# Tuning a minibinder against a Jannaschia DUF3572 protein

An arginine projects from a helix of the target, a DUF3572 domain-containing protein from Jannaschia, beside a patch of leucines and alanines. A 91-residue minibinder lays its second helix across this site. All structures and outcomes here come from computation, not measurement.

Target sequence: MKQDDAEVIALNALAWIAGADLLDTFQSSTGVDRDTIRQAAQDPELLGAVLDFVMMDDDWVQGVCRAQSLRHETFLAARAALPGGQSPHWT

Starting binder: SKKLLRAAKKIRRKAMKEIKKVEKKLAHFPGEIGLHREVAIVKVPLDVGLAEVKRDVKKGRKKAARQAFREMVLGGAKRLKALKKVVKKLN

The two are predicted to dock like this:
Amino acid sequence: MKQDDAEVIALNALAWIAGADLLDTFQSSTGVDRDTIRQAAQDPELLGAVLDFVMMDDDWVQGVCRAQSLRHETFLAARAALPGGQSPHWT
Amino acid sequence: SKKLLRAAKKIRRKAMKEIKKVEKKLAHFPGEIGLHREVAIVKVPLDVGLAEVKRDVKKGRKKAARQAFREMVLGGAKRLKALKKVVKKLN
């Protein structure tokens, strides 16, 4: 999966977070402010963090995948194609 | 004001209907990654902007609410109009 394809998935996931009333939870969990979210299209590291946030809850992963007609494997491939996703030591 | 929040809800609702039509047509053009990305990009200011208008109106922040609304219009609804013209020309 190319990074451009993964960015589309993550942008749609960010919109899903806002529409699911999880935007306040996302900002509290990540510390990301409103200006940073508005620039998400220019920030692949933020888009990676969006998918990391979604993966905190299996129901959220299922919701994102259903909204985009994605298999779980495709969602995981999108995370791997974004910055920080290929490091086994994401500690 | 309640009038601004109702207008923001209406803009988001109308824009999402048009976005679904665009997504339906773009499903026939999976290779148009740039256009799929543009669709995802316009969703963000619509959903995030509505959440911000709600918060700013609740806190009595009239200038901030108007700015959030302006960004929904410019980053969302207006950008969607341009996107619809491009997608309409696809064969």

Each candidate is compared with the baseline, the best design so far. Substitutions are always in the binder.

## 1. V48→W and E71→D

V48 rests against the target's A18, L23 and I37, while E71 forms a salt bridge with its R38. Should we worry that V48→W with E71→D might spoil predicted binding?

Yes, binding is predicted to worsen. The tryptophan reaches further, to target residues including L14, F26 and Q27, and D71 keeps the bridge. A wider footprint is no guarantee of a better fit, though neither substitution can be blamed separately.

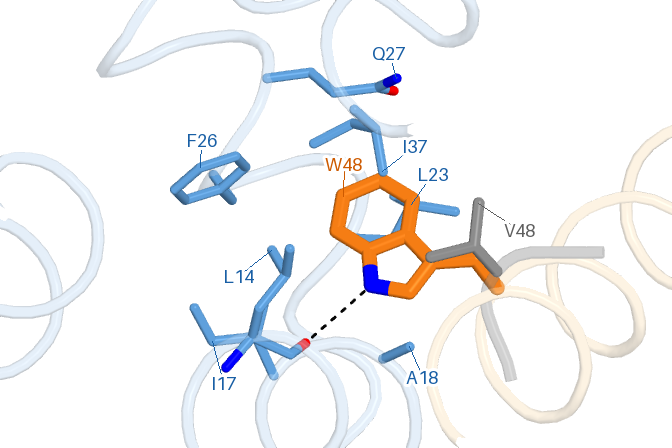
V48→W beside the target's L14, A18, L23, F26 and I37, with the old side chain gray, the new one orange and target residues blue. These views use one predicted model apiece and draw its polar contacts as dashes; the description keeps to bonds found in a majority of the models.

## 2. D47→E

D47 only grazes the target's A15, A18 and G19. Would D47→E be expected to raise or lower binding?

It is predicted to raise it, and by a lot. Glutamate settles against target A15, probably because its extra methylene supplies nonpolar contact while holding the charge further out. This candidate becomes the baseline.

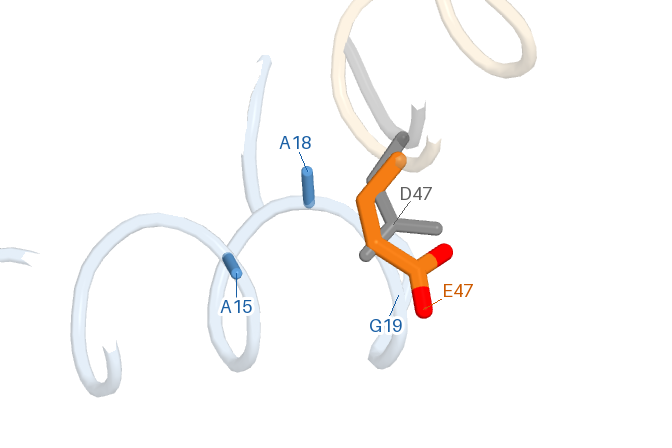
D47→E with the target's A15, A18 and G19.

## 3. R37→K and V48→K

R37 pairs with the target's E7, lies along V8 and L11, and hydrogen-bonds to the A41 backbone. V48 occupies the hydrophobic patch. With R37→K and V48→K, does the binder lose or gain modelled affinity?

It loses heavily in the prediction, and no reliable binding arrangement emerges. Burying a charge at 48 or giving up arginine's branched hydrogen-bonding tip could each be responsible.

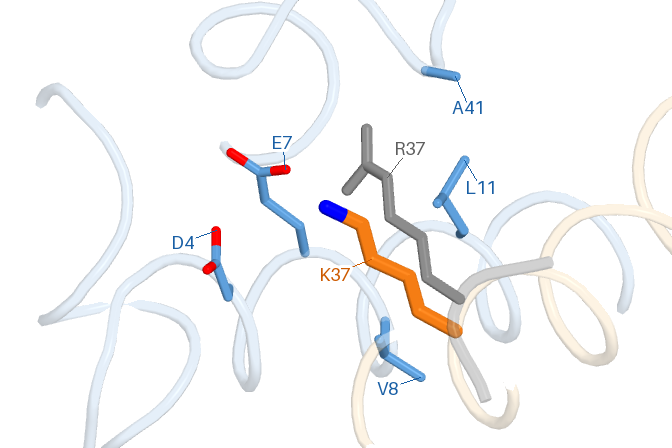
R37→K, laid onto the earlier design's pose, with the target's E7, V8, L11 and A41.

## 4. A15→G and I19→V

The binder's A15 and I19, in its first helix, make no lasting contact with the target. Could A15→G with I19→V harm computed binding?

No, the pair is expected to enhance it, and both enter the baseline. The smaller residues stay off the target too, so contacts do not explain the gain.

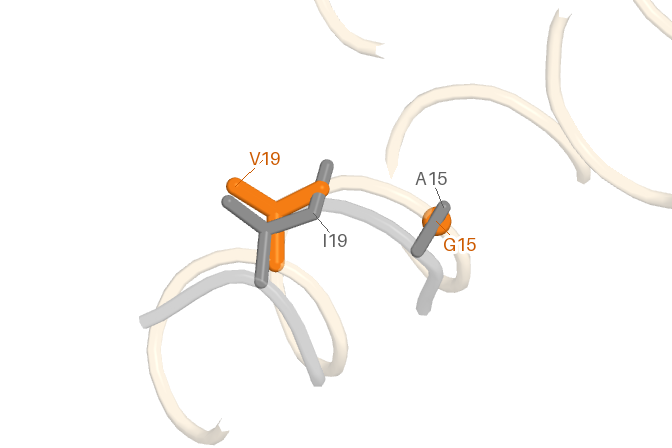
A15→G and I19→V, with no target residue near enough to draw.

## 5. E47→K and R55→K

E47 leans on the target's A15, and R55 bridges to its D24 and hydrogen-bonds to Q27. Would E47→K with R55→K be predicted to strengthen or weaken binding?

Weaken it, most likely. The lysines keep the A15 contact and the D24 bridge, but the Q27 bond disappears, and binder R37 slips off target L11. Either substitution might account for the decline.

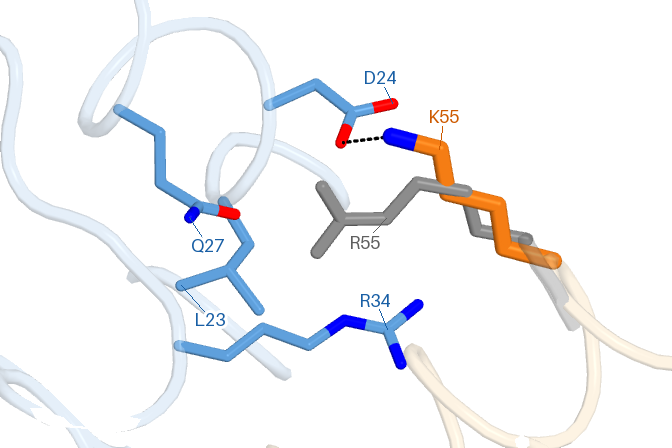
R55→K with the target's L23, D24, Q27 and R34.

## 6. R37→Q

R37 engages the target's E7, V8, L11 and A41. Is the R37→Q candidate expected to lose or gain affinity?

It loses predicted affinity. Glutamine retains only V8, although binder I33 picks up target D5. A shorter, neutral side chain apparently cannot replace arginine's salt bridge and backbone hydrogen bond.

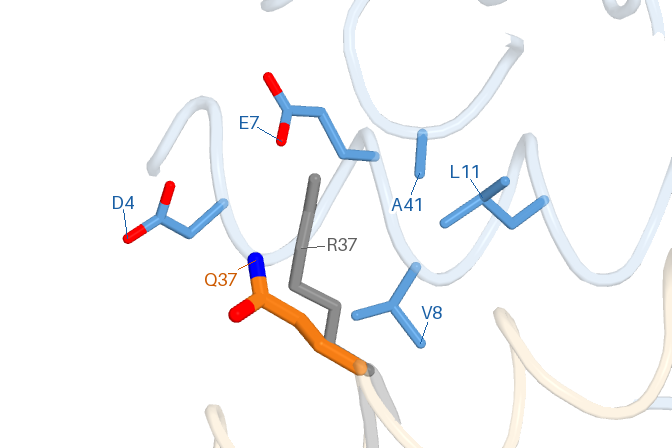
R37→Q with the target's E7, V8, L11 and A41.

## 7. E47→D

E47 sits against the target's A15. Is there reason to fear returning to aspartate with E47→D?

Yes, binding is predicted to worsen sharply. Aspartate still meets A15, but binder R37 loses target L11. Since the charge is unchanged, side-chain length seems to be what matters here.

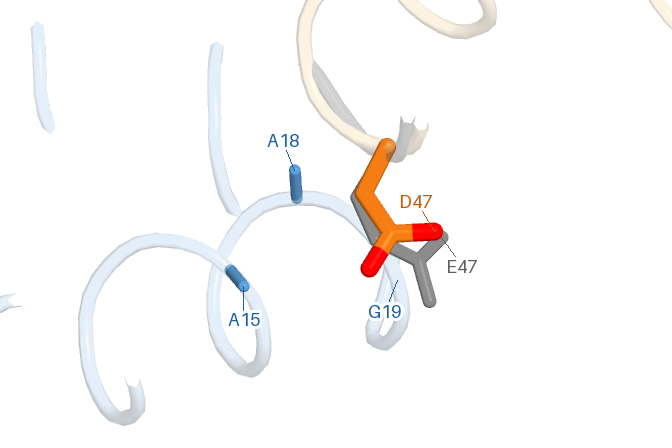
E47→D with the target's A15, A18 and G19.

## 8. E23→L and E47→K

The binder's E23 just brushes the target's N12, while E47 contacts target A15. Would E23→L with E47→K be expected to raise or lower binding?

The pair is predicted to lower it. The leucine finds no stable partner, the lysine stays on A15, and binder R37 again leaves target L11. The two substitutions' shares cannot be separated here.

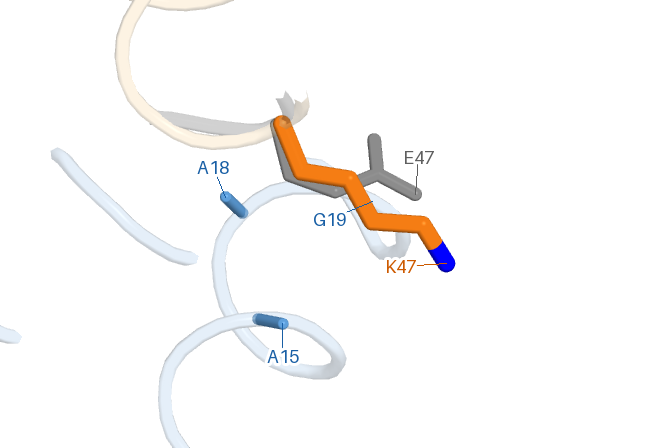
E47→K with the target's A15, A18 and G19.

## 9. E47→K

Now E47, the neighbor of target A15, changes alone. Does E47→K cost or add predicted affinity?

It costs modelled affinity, so this substitution could suffice to explain candidates 5 and 8. Lysine preserves the A15 contact, while binder R37 loses L11. Together with the aspartate result, this suggests that the position prefers both length and negative charge, although no salt bridge explains the charge preference.

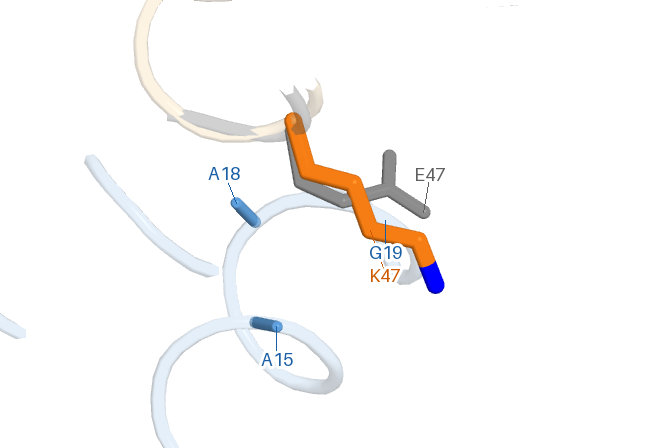
E47→K as a single substitution, with the target's A15, A18 and G19.

## 10. I41→F and E71→Q

I41 touches the target's A41, and E71 now lies against its R38 without a salt bridge. Might I41→F with E71→Q damage modelled binding?

Yes, weaker binding is predicted. Phenylalanine adds contact with target L11, and glutamine remains on R38. The ring may crowd the interface, or the acid near R38 may be missed.

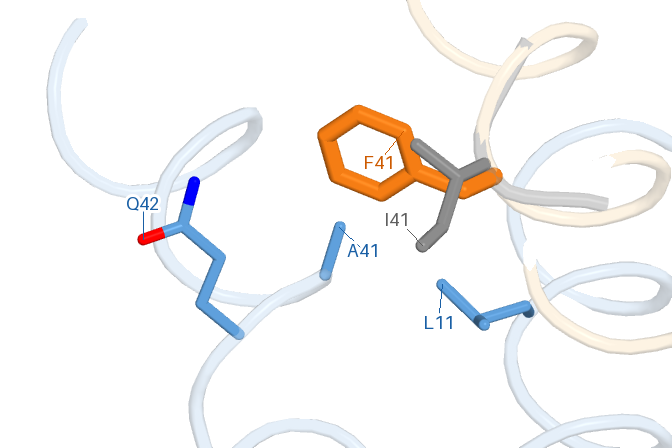
I41→F with the target's L11, A41 and Q42.

## 11. A64→E

A64, in the binder's third helix, sits at the fringe of the target's R34. Is A64→E expected to push binding up or down?

Neither; predicted binding is about the same, and the baseline stands. Glutamate also only skims R34, and binder I33 loses target D4. An opposite charge nearby seems to offer little unless it actually pairs.

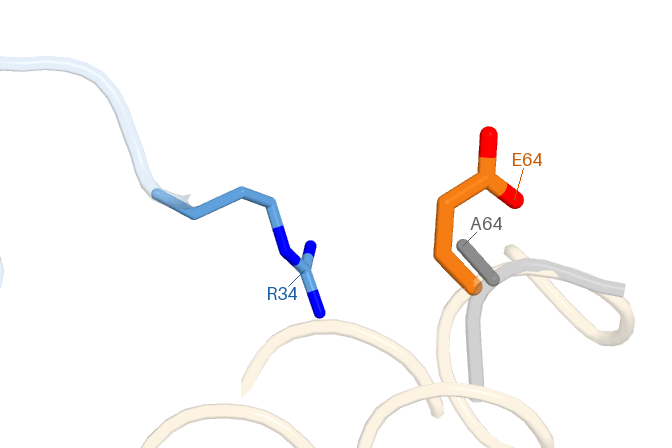
A64→E with the target's R34.

## 12. R55→Y

R55 holds the target's D24 and Q27. Does computed affinity fall or rise with R55→Y?

It falls, according to the prediction. Tyrosine keeps no consistent contact with the target, plausibly because a rigid, neutral ring cannot reproduce arginine's flexible reach and positive charge.

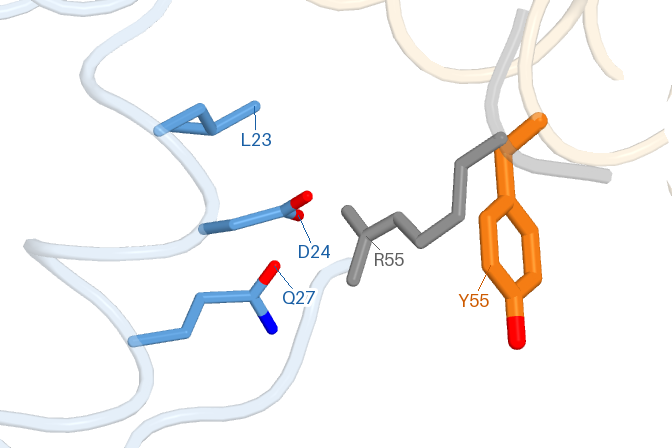
R55→Y with the target's L23, D24 and Q27.

## 13. A40→F

A40 lies against the target's L11. Should A40→F make us uneasy about binding?

Yes, predicted binding is far worse, and the binder can no longer be placed with confidence. Alanine probably lets the helices approach closely, leaving no room for a ring.

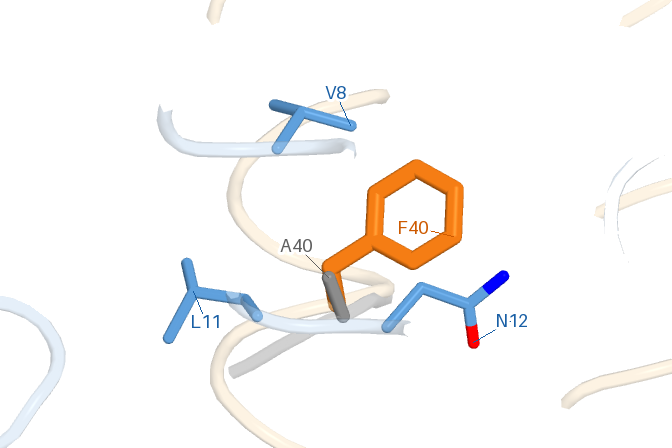
A40→F with the target's V8, L11 and N12.

## 14. E52→G

E52 lies along the target's R34 and forms salt bridges with both R34 and R38. Would E52→G be expected to improve or reduce binding?

Reduce it, most likely. Glycine gives up these bridges, and binder R55 loses target Q27. Binder E71 now pairs with R38, but that apparently does not compensate. Glycine may also loosen the helix.

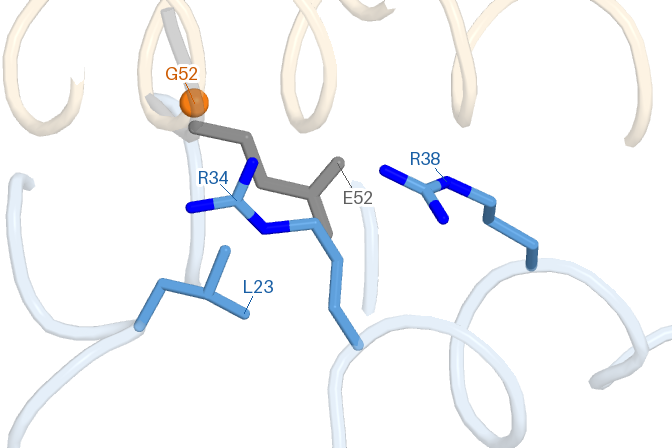
E52→G with the target's L23, R34 and R38.

## 15. E52→D

Starting again from E52, bridged to the target's R34 and R38, does E52→D lose or gain predicted affinity?

Neither, as modelled, so the baseline stays. Aspartate keeps both bridges. Elsewhere contacts are traded: the binder's E47 gains target A18 and E71 pairs with R38, while V48 loses A18 and I37, and R55 loses Q27. Charge appears to count for more than length at 52.

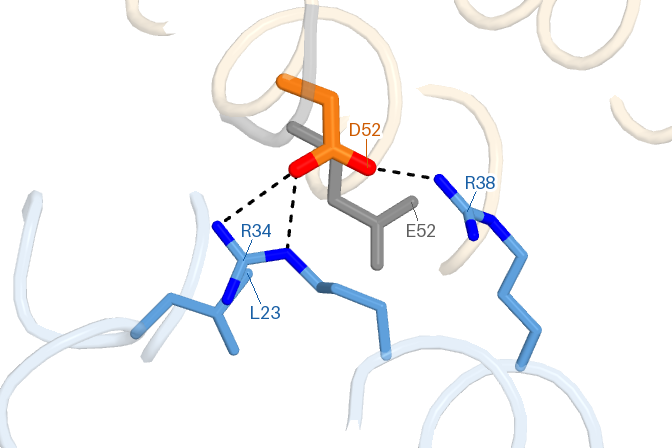
E52→D with the target's L23, R34 and R38.

## 16. E47→I and E52→V

E47 meets the target's A15, and E52 its R34 and R38. Could E47→I with E52→V wreck computed binding?

Yes, binding is predicted to deteriorate greatly, with no trustworthy complex modelled. Losing both acids fits the earlier results, though their separate effects are unknown here.

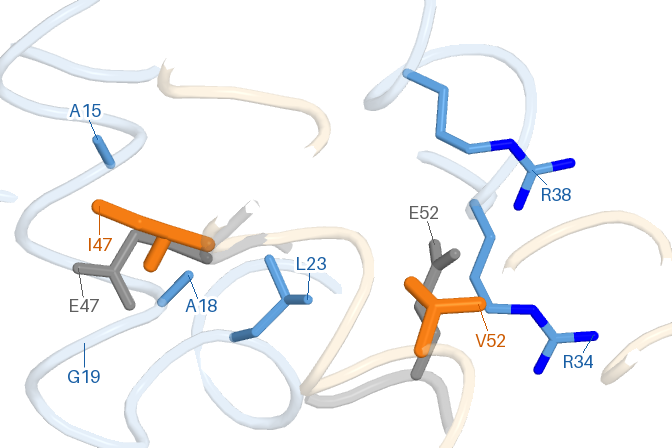
E47→I and E52→V with the target's A15, A18, R34 and R38.

## What the target wants

The best design is candidate 4, carrying D47→E, A15→G and I19→V. Its interface is modelled confidently, and its predicted binding is far better than the start's.

Final binder: SKKLLRAAKKIRRKGMKEVKKVEKKLAHFPGEIGLHREVAIVKVPLEVGLAEVKRDVKKGRKKAARQAFREMVLGGAKRLKALKKVVKKLN

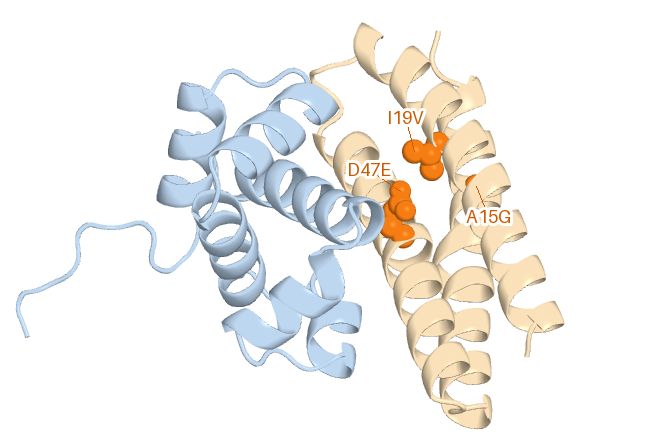
The final complex, target pale blue and binder pale orange, with side chains that differ from the start as orange spheres.

The predictions favor a second helix with a compact nonpolar middle. The binder's A40, I41, V44, V48 and A51 cover the target's L11, L14, A18, L23, I37 and A41. Position 40 appears to need a small residue, and candidates with aromatic rings at 41 or 48 also fared worse, though each carried a second substitution.

Around that middle, the predictions favor arginine at binder position 37 for the target's E7 and A41 backbone, arginine at 55 for D24 and Q27, and either acid at 52 for R34 and R38. At 47, beside target A15, glutamate is preferred over aspartate or lysine and gives the largest predicted gain. The choices to avoid are bulk in the close-fitting middle, a shortened side chain at 47, and neutral replacements for the salt-bridging residues at 37, 52 and 55.